Side-chain substitutions in a minibinder against a Nudix hydrolase domain-containing protein

The starting design is a helical minibinder of 67 residues, modelled with three of its helices against a Nudix hydrolase domain-containing protein. All structures and effects on binding described here are computed predictions, not measurements.

Target sequence: MRWQVFGRRRVYGSEWVELWLDDVEIPGVGRVEHHVLRMPRACATAVVTDERGRFLLLYRHRFITGRWGWELPAGWVEAGEEPAAAIAREVEEETGWRPGRVEPLTEYFALTGISDARFHAFHVTGCTYVGEPRDAAEATRVEWLPEAEVVELLTGGQVSDGATQAALSYYLGPHRLAGG

Starting binder sequence: FRFARRHGLPEDFSEYSHEELWEILEEAKNEYGPAELGQGLISEEDEDDYDDLASALRRAAARNADR

The two are predicted to dock like this:
Amino acid sequence: MRWQVFGRRRVYGSEWVELWLDDVEIPGVGRVEHHVLRMPRACATAVVTDERGRFLLLYRHRFITGRWGWELPAGWVEAGEEPAAAIAREVEEETGWRPGRVEPLTEYFALTGISDARFHAFHVTGCTYVGEPRDAAEATRVEWLPEAEVVELLTGGQVSDGATQAALSYYLGPHRLAGG
Amino acid sequence: FRFARRHGLPEDFSEYSHEELWEILEEAKNEYGPAELGQGLISEEDEDDYDDLASALRRAAARNADR
Repeated sequence: MRWQVFGRRRVYGSEWVELWLDDVEIPGVGRVEHHVLRMPRACATAVVTDERGRFLLLYRHRFITGRWGWELPAGWVEAGEEPAAAIAREVEEETGWRPGRVEPLTEYFALTGISDARFHAFHVTGCTYVGEPRDAAEATRVEWLPEAEVVELLTGGQVSDGATQAALSYYLGPHRLAGG
Repeated sequence: FRFARRHGLPEDFSEYSHEELWEILEEAKNEYGPAELGQGLISEEDEDDYDDLASALRRAAARNADR
């Protein structure tokens, strides 16, 4: 059954994130104030492959979770920017590799119970190296990994970033099975 | 690891720290990594041997991440 929203109030907002309280009627439960995180910008991620089927990944520390992990290149889609253009820019900035082709892979909302955060995943090929990454943190490592190693990282718990898991799992499974 | 023997790189990682293992990998990548402007890779066999070493270095670094 559809939940009905009677009102909304913004508790906090910035150009990066908004926290709202929505006045919601939940069938069988009653009236509640539901927390909502509204994300003003979508995010783009890239499954980047080379001619040998290796994957371009970043190894980095995330201060929010306190974890080291392997991640795909990713970034915010800026105002007025197309998601495909955003990811091409982000791949080059984070890795030093300039994309040749950028093709849509999948789209999804990451946390529908609390947020409208939207993700655009792309398959990126034909990359050429253009120099050291401009946006790399000192601790970030950029690596081309064989597919078997990527699978090991996924099954071994070394990919804690949800957007990375989603795009890699989609590419390696459904996308491949559908002839892509 | 044939690539390591061929190029005088370490084959035993047990005494290296997490950071040292990454440094060894960076040196190997600078010499023999993916072709940048067409100069990095020697042969398909060398590419496979490099990948084996690089994967082993990354696994060793992961084991030593808490050291």

Binder helix 2 lies against the target's strands. Its Trp22 rests on target Tyr59, Trp70, Arg141 and Glu143, flanked by salt bridges from Glu19 to target Arg141 and from Lys29 to target Glu143. Helix 3 touches the target's Trp97 and Trp144. Helix 4 presents acidic side chains to target Arg52 and Arg54, and further along its Arg58 and Arg59 meet target Glu143, Glu149 and Glu152.

Every substitution is in the binder, and each variant is compared with the parent, the best design up to that point.

1. E47Y and A62H alter helix 4, where Glu47 forms a salt bridge with target Arg52 and Ala62 grazes target Gln158. Predicted affinity rises sharply, and this variant becomes the parent. Tyr47 lies against both Arg52 and Arg54, while His62 still only brushes Gln158. Binder Glu44 gains a salt bridge to Arg52 as Asp51 loses one. An aromatic ring suits the flat, charged ends of arginines, which may explain the gain, although the two substitutions are not separated here.

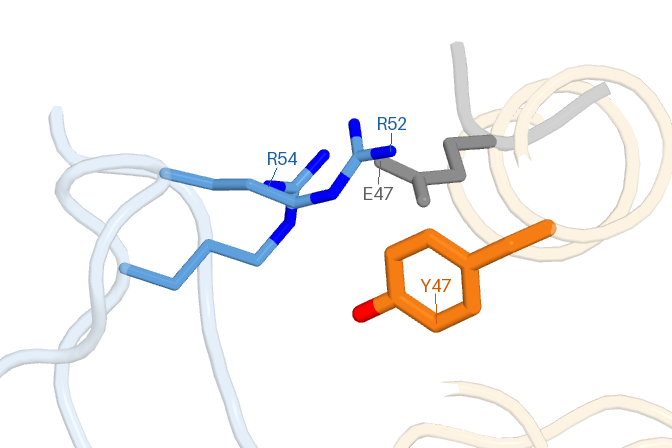
E47Y beside target Arg52 and Arg54, with the old side chain in gray, the new one in orange and target residues in blue. Here and below, any dashes link polar atoms that lie close in one sampled model; the description keeps to bonds found in a majority of the models.

2. L21V shortens a helix 2 residue with no lasting target contact, and D51E lengthens a helix 4 residue paired with target Arg54. The combination is expected to enhance affinity and is carried forward. Val21 stays clear of the target, Glu51 trades the salt bridge for packing on target Pro146, and binder His18 now meets target Tyr59. The longer acid may fit better, but either substitution could be responsible.

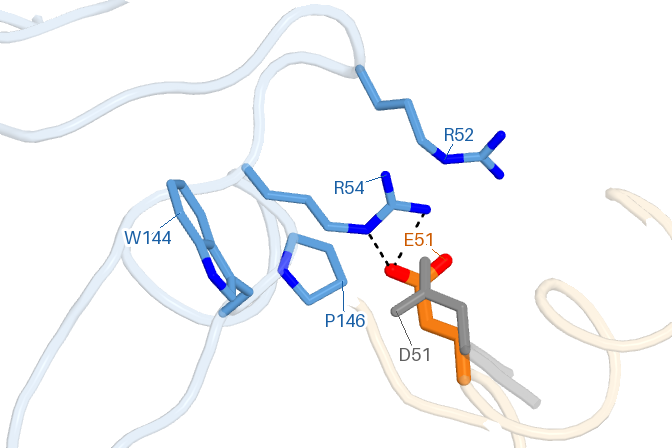
D51E with target Arg52, Arg54, Trp144 and Pro146.

3. L37M and Y47A replace Leu37 of helix 3, which rests on target Arg52, and Tyr47, which covers target Arg52 and Arg54. Predicted affinity is much lower. Met37 hardly reaches the arginines, Ala47 has no stable contact, and the salt bridges from binder Asp48 to Arg52 and from Glu26 to target Arg141 disappear. New contacts near the binder's C-terminus, with target Tyr59 and Trp68, apparently cannot make up for uncovering the arginines.

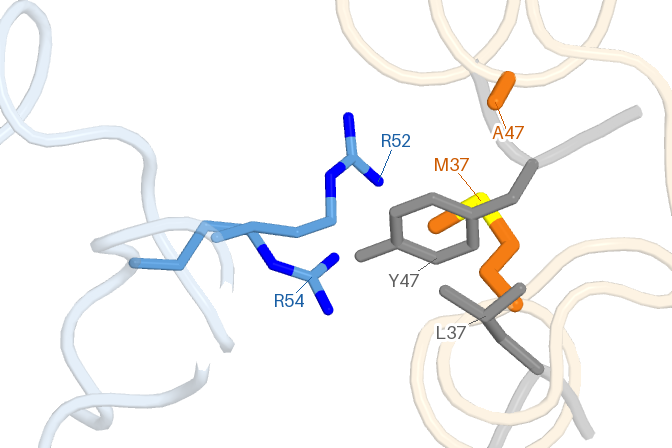
Y47A and L37M with target Arg52 and Arg54.

4. A35E and R58D each introduce an acid. Ala35 in helix 3 sits against target Trp97 and Tyr129; Arg58 in helix 4 lies along target Trp70, Glu143 and Leu145 and pairs with Glu143 and Glu149. The variant is far inferior by the score, and no reliable complex is predicted. Aspartate would face two like charges, a plausible cause, though a charge beside the aromatic rings may also contribute.

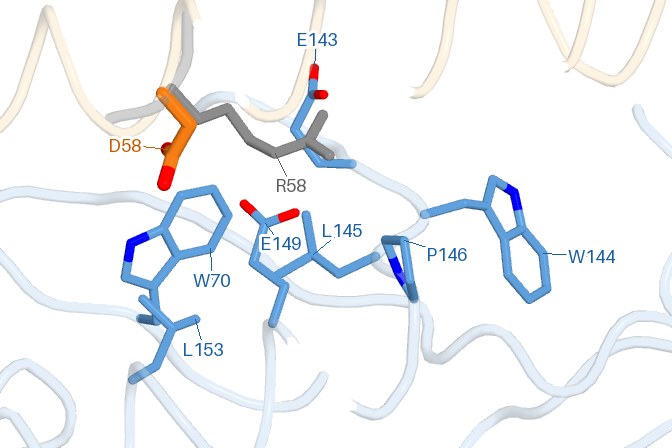
R58D laid onto the parent's pose, with target Trp70, Glu143, Trp144, Leu145, Pro146, Glu149 and Leu153.

5. In helix 2, L25H replaces a leucine that just reaches target Glu143, and K29L replaces a lysine that pairs with Glu143 and hydrogen-bonds to the backbone of target Val142. Together they are predicted to impair binding severely, leaving the binder's placement uncertain. Leucine can make neither of the lysine's polar bonds, and histidine might separately disturb the binder's own packing.

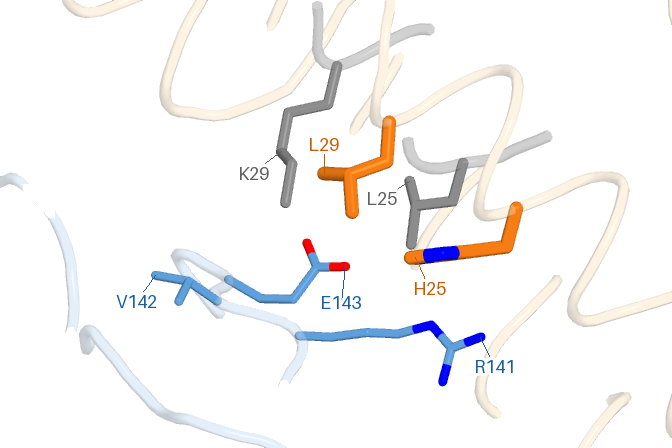
K29L and L25H with target Arg141, Val142 and Glu143.

6. W22D removes the ring that spans target Tyr59, Trp70, Arg141 and Glu143, while E44W replaces a helix 4 partner of target Arg52. Predicted affinity falls steeply, with no dependable pose. A small acid probably cannot fill the tryptophan's broad site, but the loss of the Glu44 salt bridge confounds that reading.

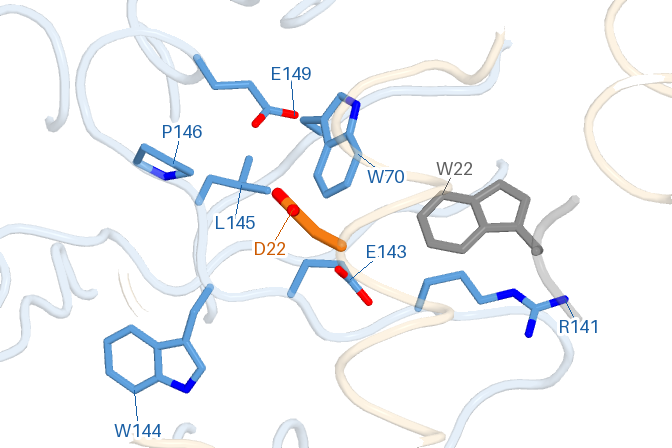
W22D laid onto the parent's pose, with target Trp70, Arg141, Glu143, Trp144, Leu145, Pro146 and Glu149.

7. Y47W enlarges the ring lying on target Arg52 and Arg54. This is expected to reduce affinity greatly. Trp47 still touches both arginines, but helix 3 rearranges: Pro34 leaves target Trp97 and Trp144 for Tyr129, and the backbone of Leu37 and Gly38 bonds to Arg54. Binder Glu26 also loses its salt bridge to target Arg141. The larger ring seems to be accommodated at the expense of contacts elsewhere.

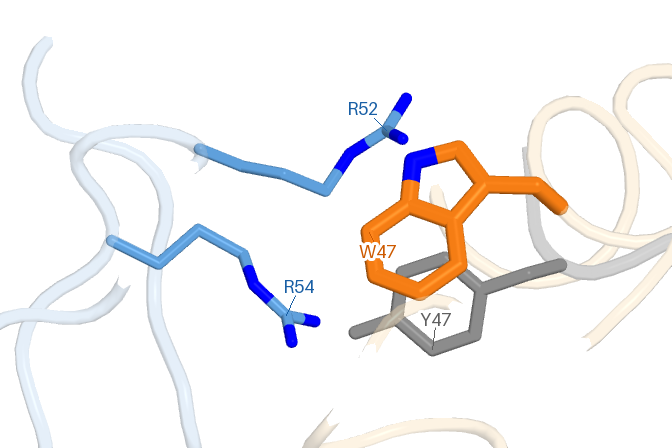
Y47W with target Arg52 and Arg54.

8. R58K keeps the positive charge of the arginine that pairs with target Glu143 and Glu149 and rests on Trp70 and Leu145. Predicted affinity is far lower, and the binder has no well-defined position. Charge alone is evidently insufficient. Arginine's longer reach and flat guanidinium group probably let it join both acids while packing against the tryptophan.

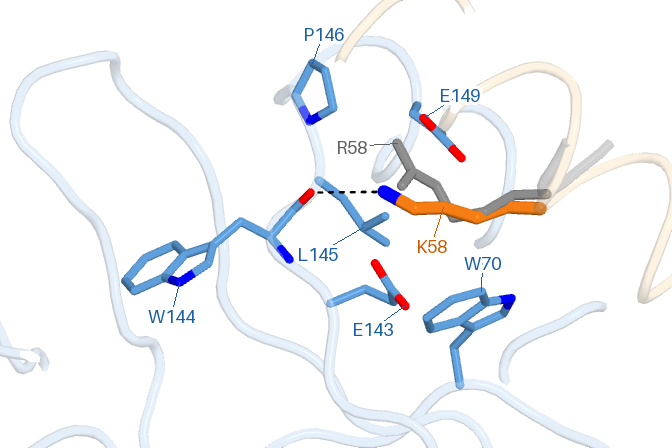
R58K with target Trp70, Glu143, Trp144, Leu145, Pro146 and Glu149.

9. E51L puts a hydrophobic side chain in place of the glutamate resting on target Pro146. By the score, the result is markedly inferior. Leu51 turns to target Arg54, which gains a salt bridge from binder Asp48, and binder Ser55 takes over at Pro146. Meanwhile Tyr47 loses target Arg52, Pro34 loses target Trp144, and Lys29 no longer pairs with target Glu143. An acid at position 51 may help keep the binder in register beside this basic patch.

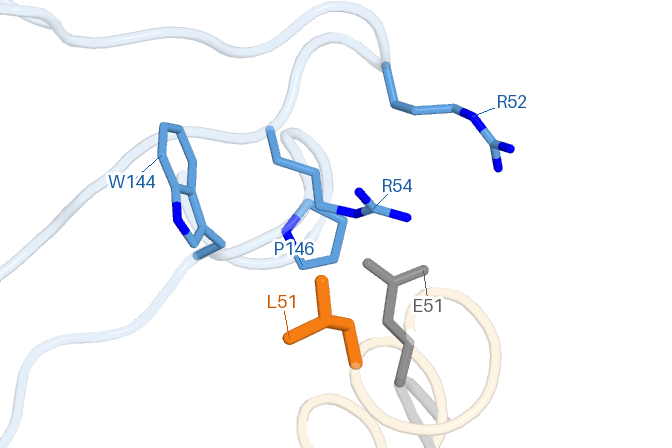
E51L with target Arg52, Arg54, Trp144 and Pro146.

10. Y47A, this time alone, removes the ring from target Arg52 and Arg54. Predicted affinity falls. Ala47 only skims Arg52, and binder His18 loses target Tyr59. Together with Y47W, this suggests that the site favors a ring of tyrosine's size. The decline is milder than in variant 3, implying that L37M adds a cost there.

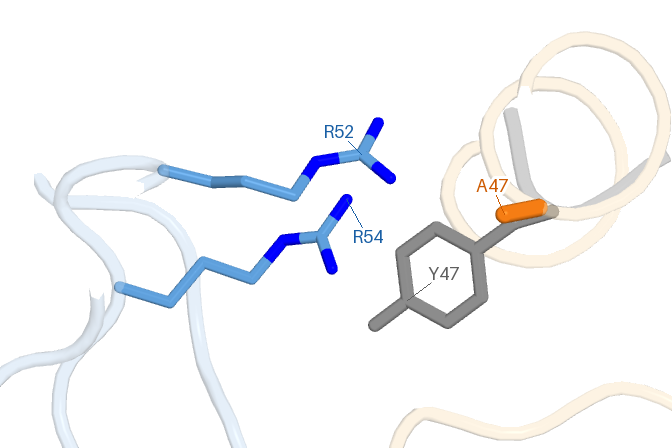
Y47A with target Arg52 and Arg54.

11. H18I replaces the helix 2 histidine on target Tyr59, and E51W replaces the glutamate on target Pro146. The pair is predicted to impair binding greatly, and no trustworthy arrangement emerges. Like leucine, tryptophan removes the acid at position 51, and it adds bulk, but losing the ring at position 18 could matter too.

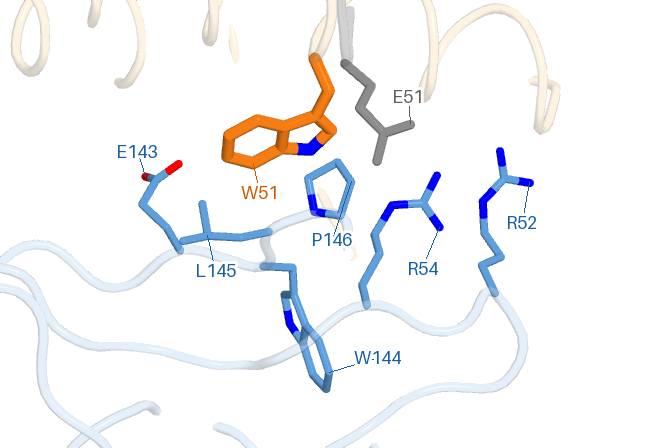
E51W laid onto the parent's pose, with target Arg52, Arg54, Glu143, Trp144, Leu145 and Pro146.

12. A65I enlarges a residue in the binder's C-terminal loop that makes no persistent target contact. Predicted affinity is higher, and the variant becomes the new parent. Ile65 packs against target Trp68. The branched hydrocarbon probably covers aromatic surface that alanine cannot steadily reach, extending the edge of the interface.

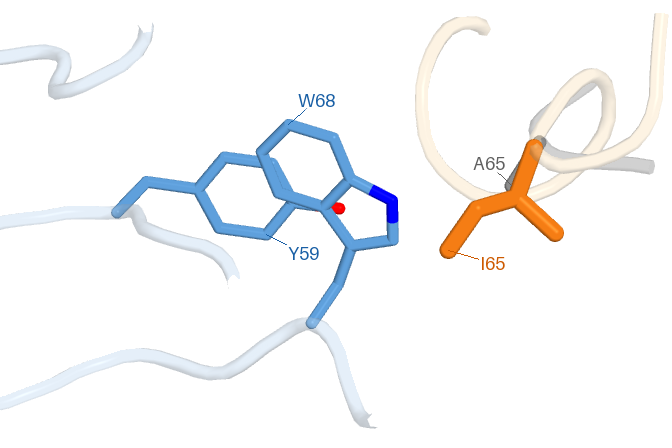
A65I with target Tyr59 and Trp68.

13. H18F exchanges the ring that, in this parent, touches both target Tyr59 and Trp68. Predicted affinity is essentially unchanged, so histidine stays. Phe18 contacts the same residues, suggesting that a flat ring serves here whether or not it is polar.

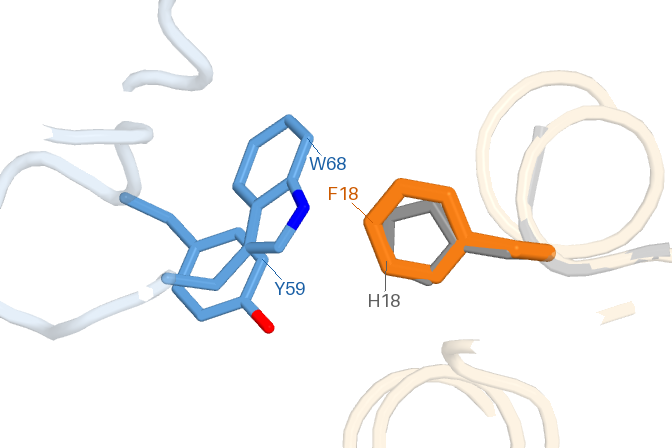
H18F with target Tyr59 and Trp68.

14. H18R and W22Y alter neighboring turns of helix 2, where His18 meets target Tyr59 and Trp68, and Trp22 meets target Tyr59, Trp70, Arg141 and Glu143. A large reduction in affinity is expected, and the complex cannot be modelled with confidence. Tyrosine may be too small to span the tryptophan's site, or arginine may suit the aromatic patch poorly; the variant cannot distinguish these.

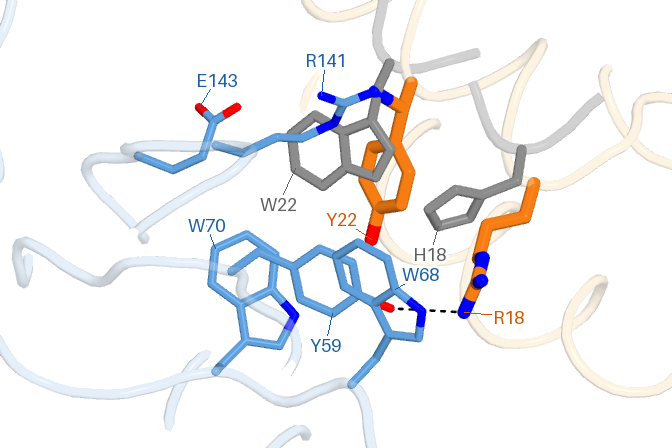
W22Y and H18R with target Tyr59, Trp68, Trp70, Arg141 and Glu143.

15. E15D shortens an acidic loop residue that has no regular contact with the target. The variant is about level by the score, and the parent is retained. Asp15 also stays off the target, consistent with a conservative change outside the interface.

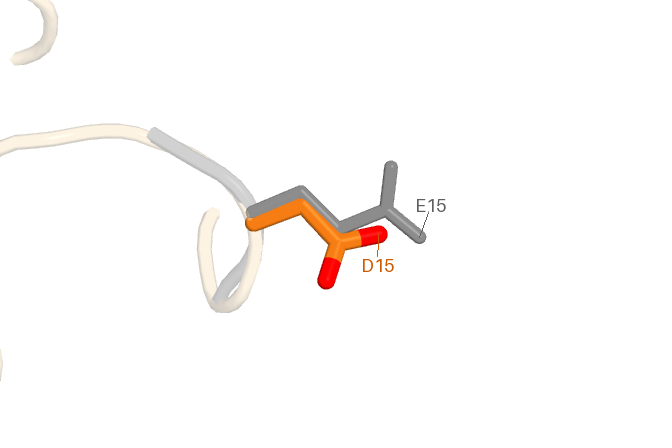
E15D, with no target residue close enough to be drawn.

16. E23M changes a helix 2 residue without a steady target partner, and D48N neutralizes a helix 4 aspartate paired with target Arg52. Predicted affinity falls a long way. Met23 finds no partner, Asn48 keeps only a hydrogen bond to Arg52, and binder Glu26 loses its hold on target Arg141. Weaker charge pairing at both arginines is a likely reason, though neither substitution is isolated.

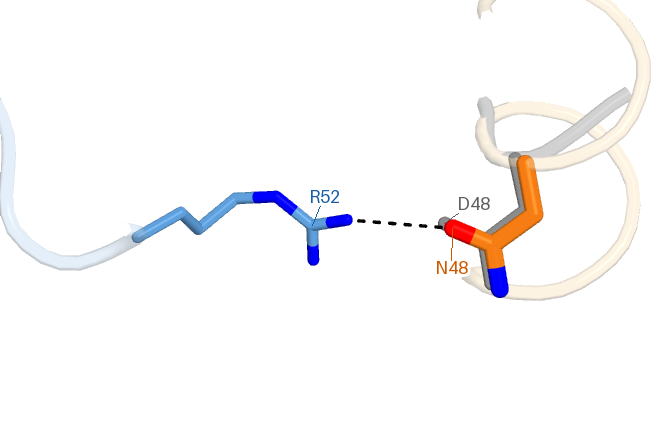
D48N with target Arg52.

17. R58L substitutes a hydrocarbon for the arginine between target Trp70, Leu145, Glu143 and Glu149. It is predicted to impair binding heavily, and no convincing pose remains. Leucine might suit the hydrophobic part of the site but offers nothing to the acids. With lysine and leucine both falling short, the site appears to need arginine's shape and charge together.

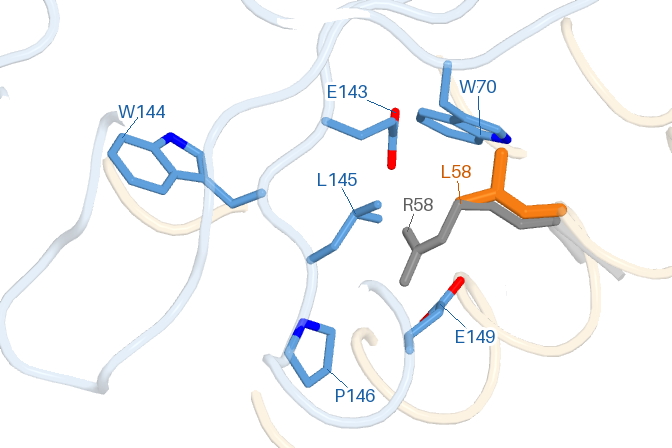
R58L laid onto the parent's pose, with target Trp70, Glu143, Trp144, Leu145, Pro146 and Glu149.

18. E26R reverses the charge of a helix 2 glutamate that pairs with target Arg141 but lies near target Glu143, and A35E replaces the alanine against target Trp97 and Tyr129. Predicted affinity is much lower. Arg26 makes no lasting contact, and Glu35 keeps Tyr129 but loses Trp97. Any relief of repulsion from Glu143 seems outweighed by these losses, whose separate costs are unknown.

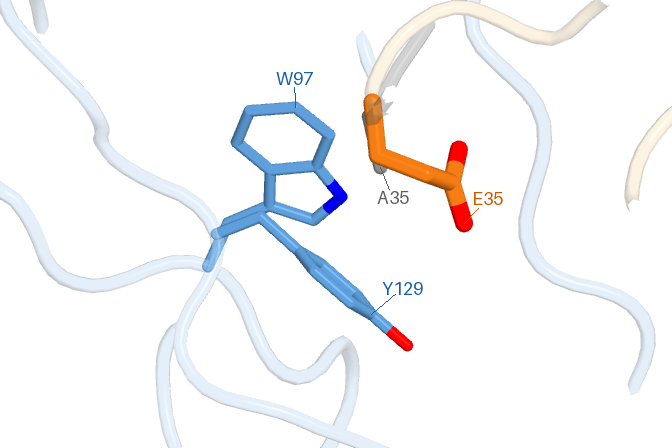
A35E with target Trp97 and Tyr129.

The best design overall is variant 12, which carries L21V, E47Y, D51E, A62H and A65I. Its interface is modelled with confidence, and its predicted affinity is far higher than that of the starting design. In this complex Tyr47 rests on target Arg54, and His62 packs against and hydrogen-bonds to target Gln158.

Final binder sequence: FRFARRHGLPEDFSEYSHEEVWEILEEAKNEYGPAELGQGLISEEDYDDYEDLASALRRAAHRNIDR

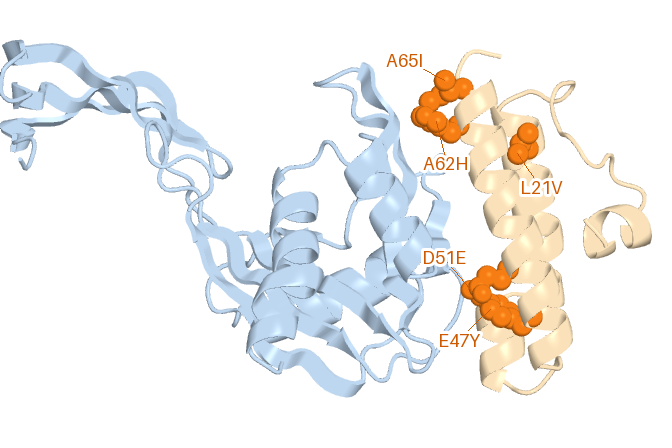
The whole final complex, with the target in pale blue, the binder in pale orange and side chains that differ from the start as orange spheres.

The predictions favor a binder that combines packing with matched charges. Single substitutions give the firmest guidance: arginine at position 58 for the target's Trp70, Glu143 and Glu149; tyrosine at 47 beside target Arg52 and Arg54; glutamate rather than leucine at 51, by target Pro146; and isoleucine at 65 on target Trp68. At position 18, histidine and phenylalanine serve about equally against target Tyr59 and Trp68.

Paired substitutions support, less directly, keeping Trp22 on its broad aromatic and charged site, Lys29 at target Val142 and Glu143, Glu26 at target Arg141, and Ala35 against target Trp97 and Tyr129. They likewise favor Leu37 and the acids at 44 and 48 around target Arg52. The predictions argue against replacing Arg58, even with lysine, against alanine or tryptophan at 47, and against removing the acids that face the target's arginines.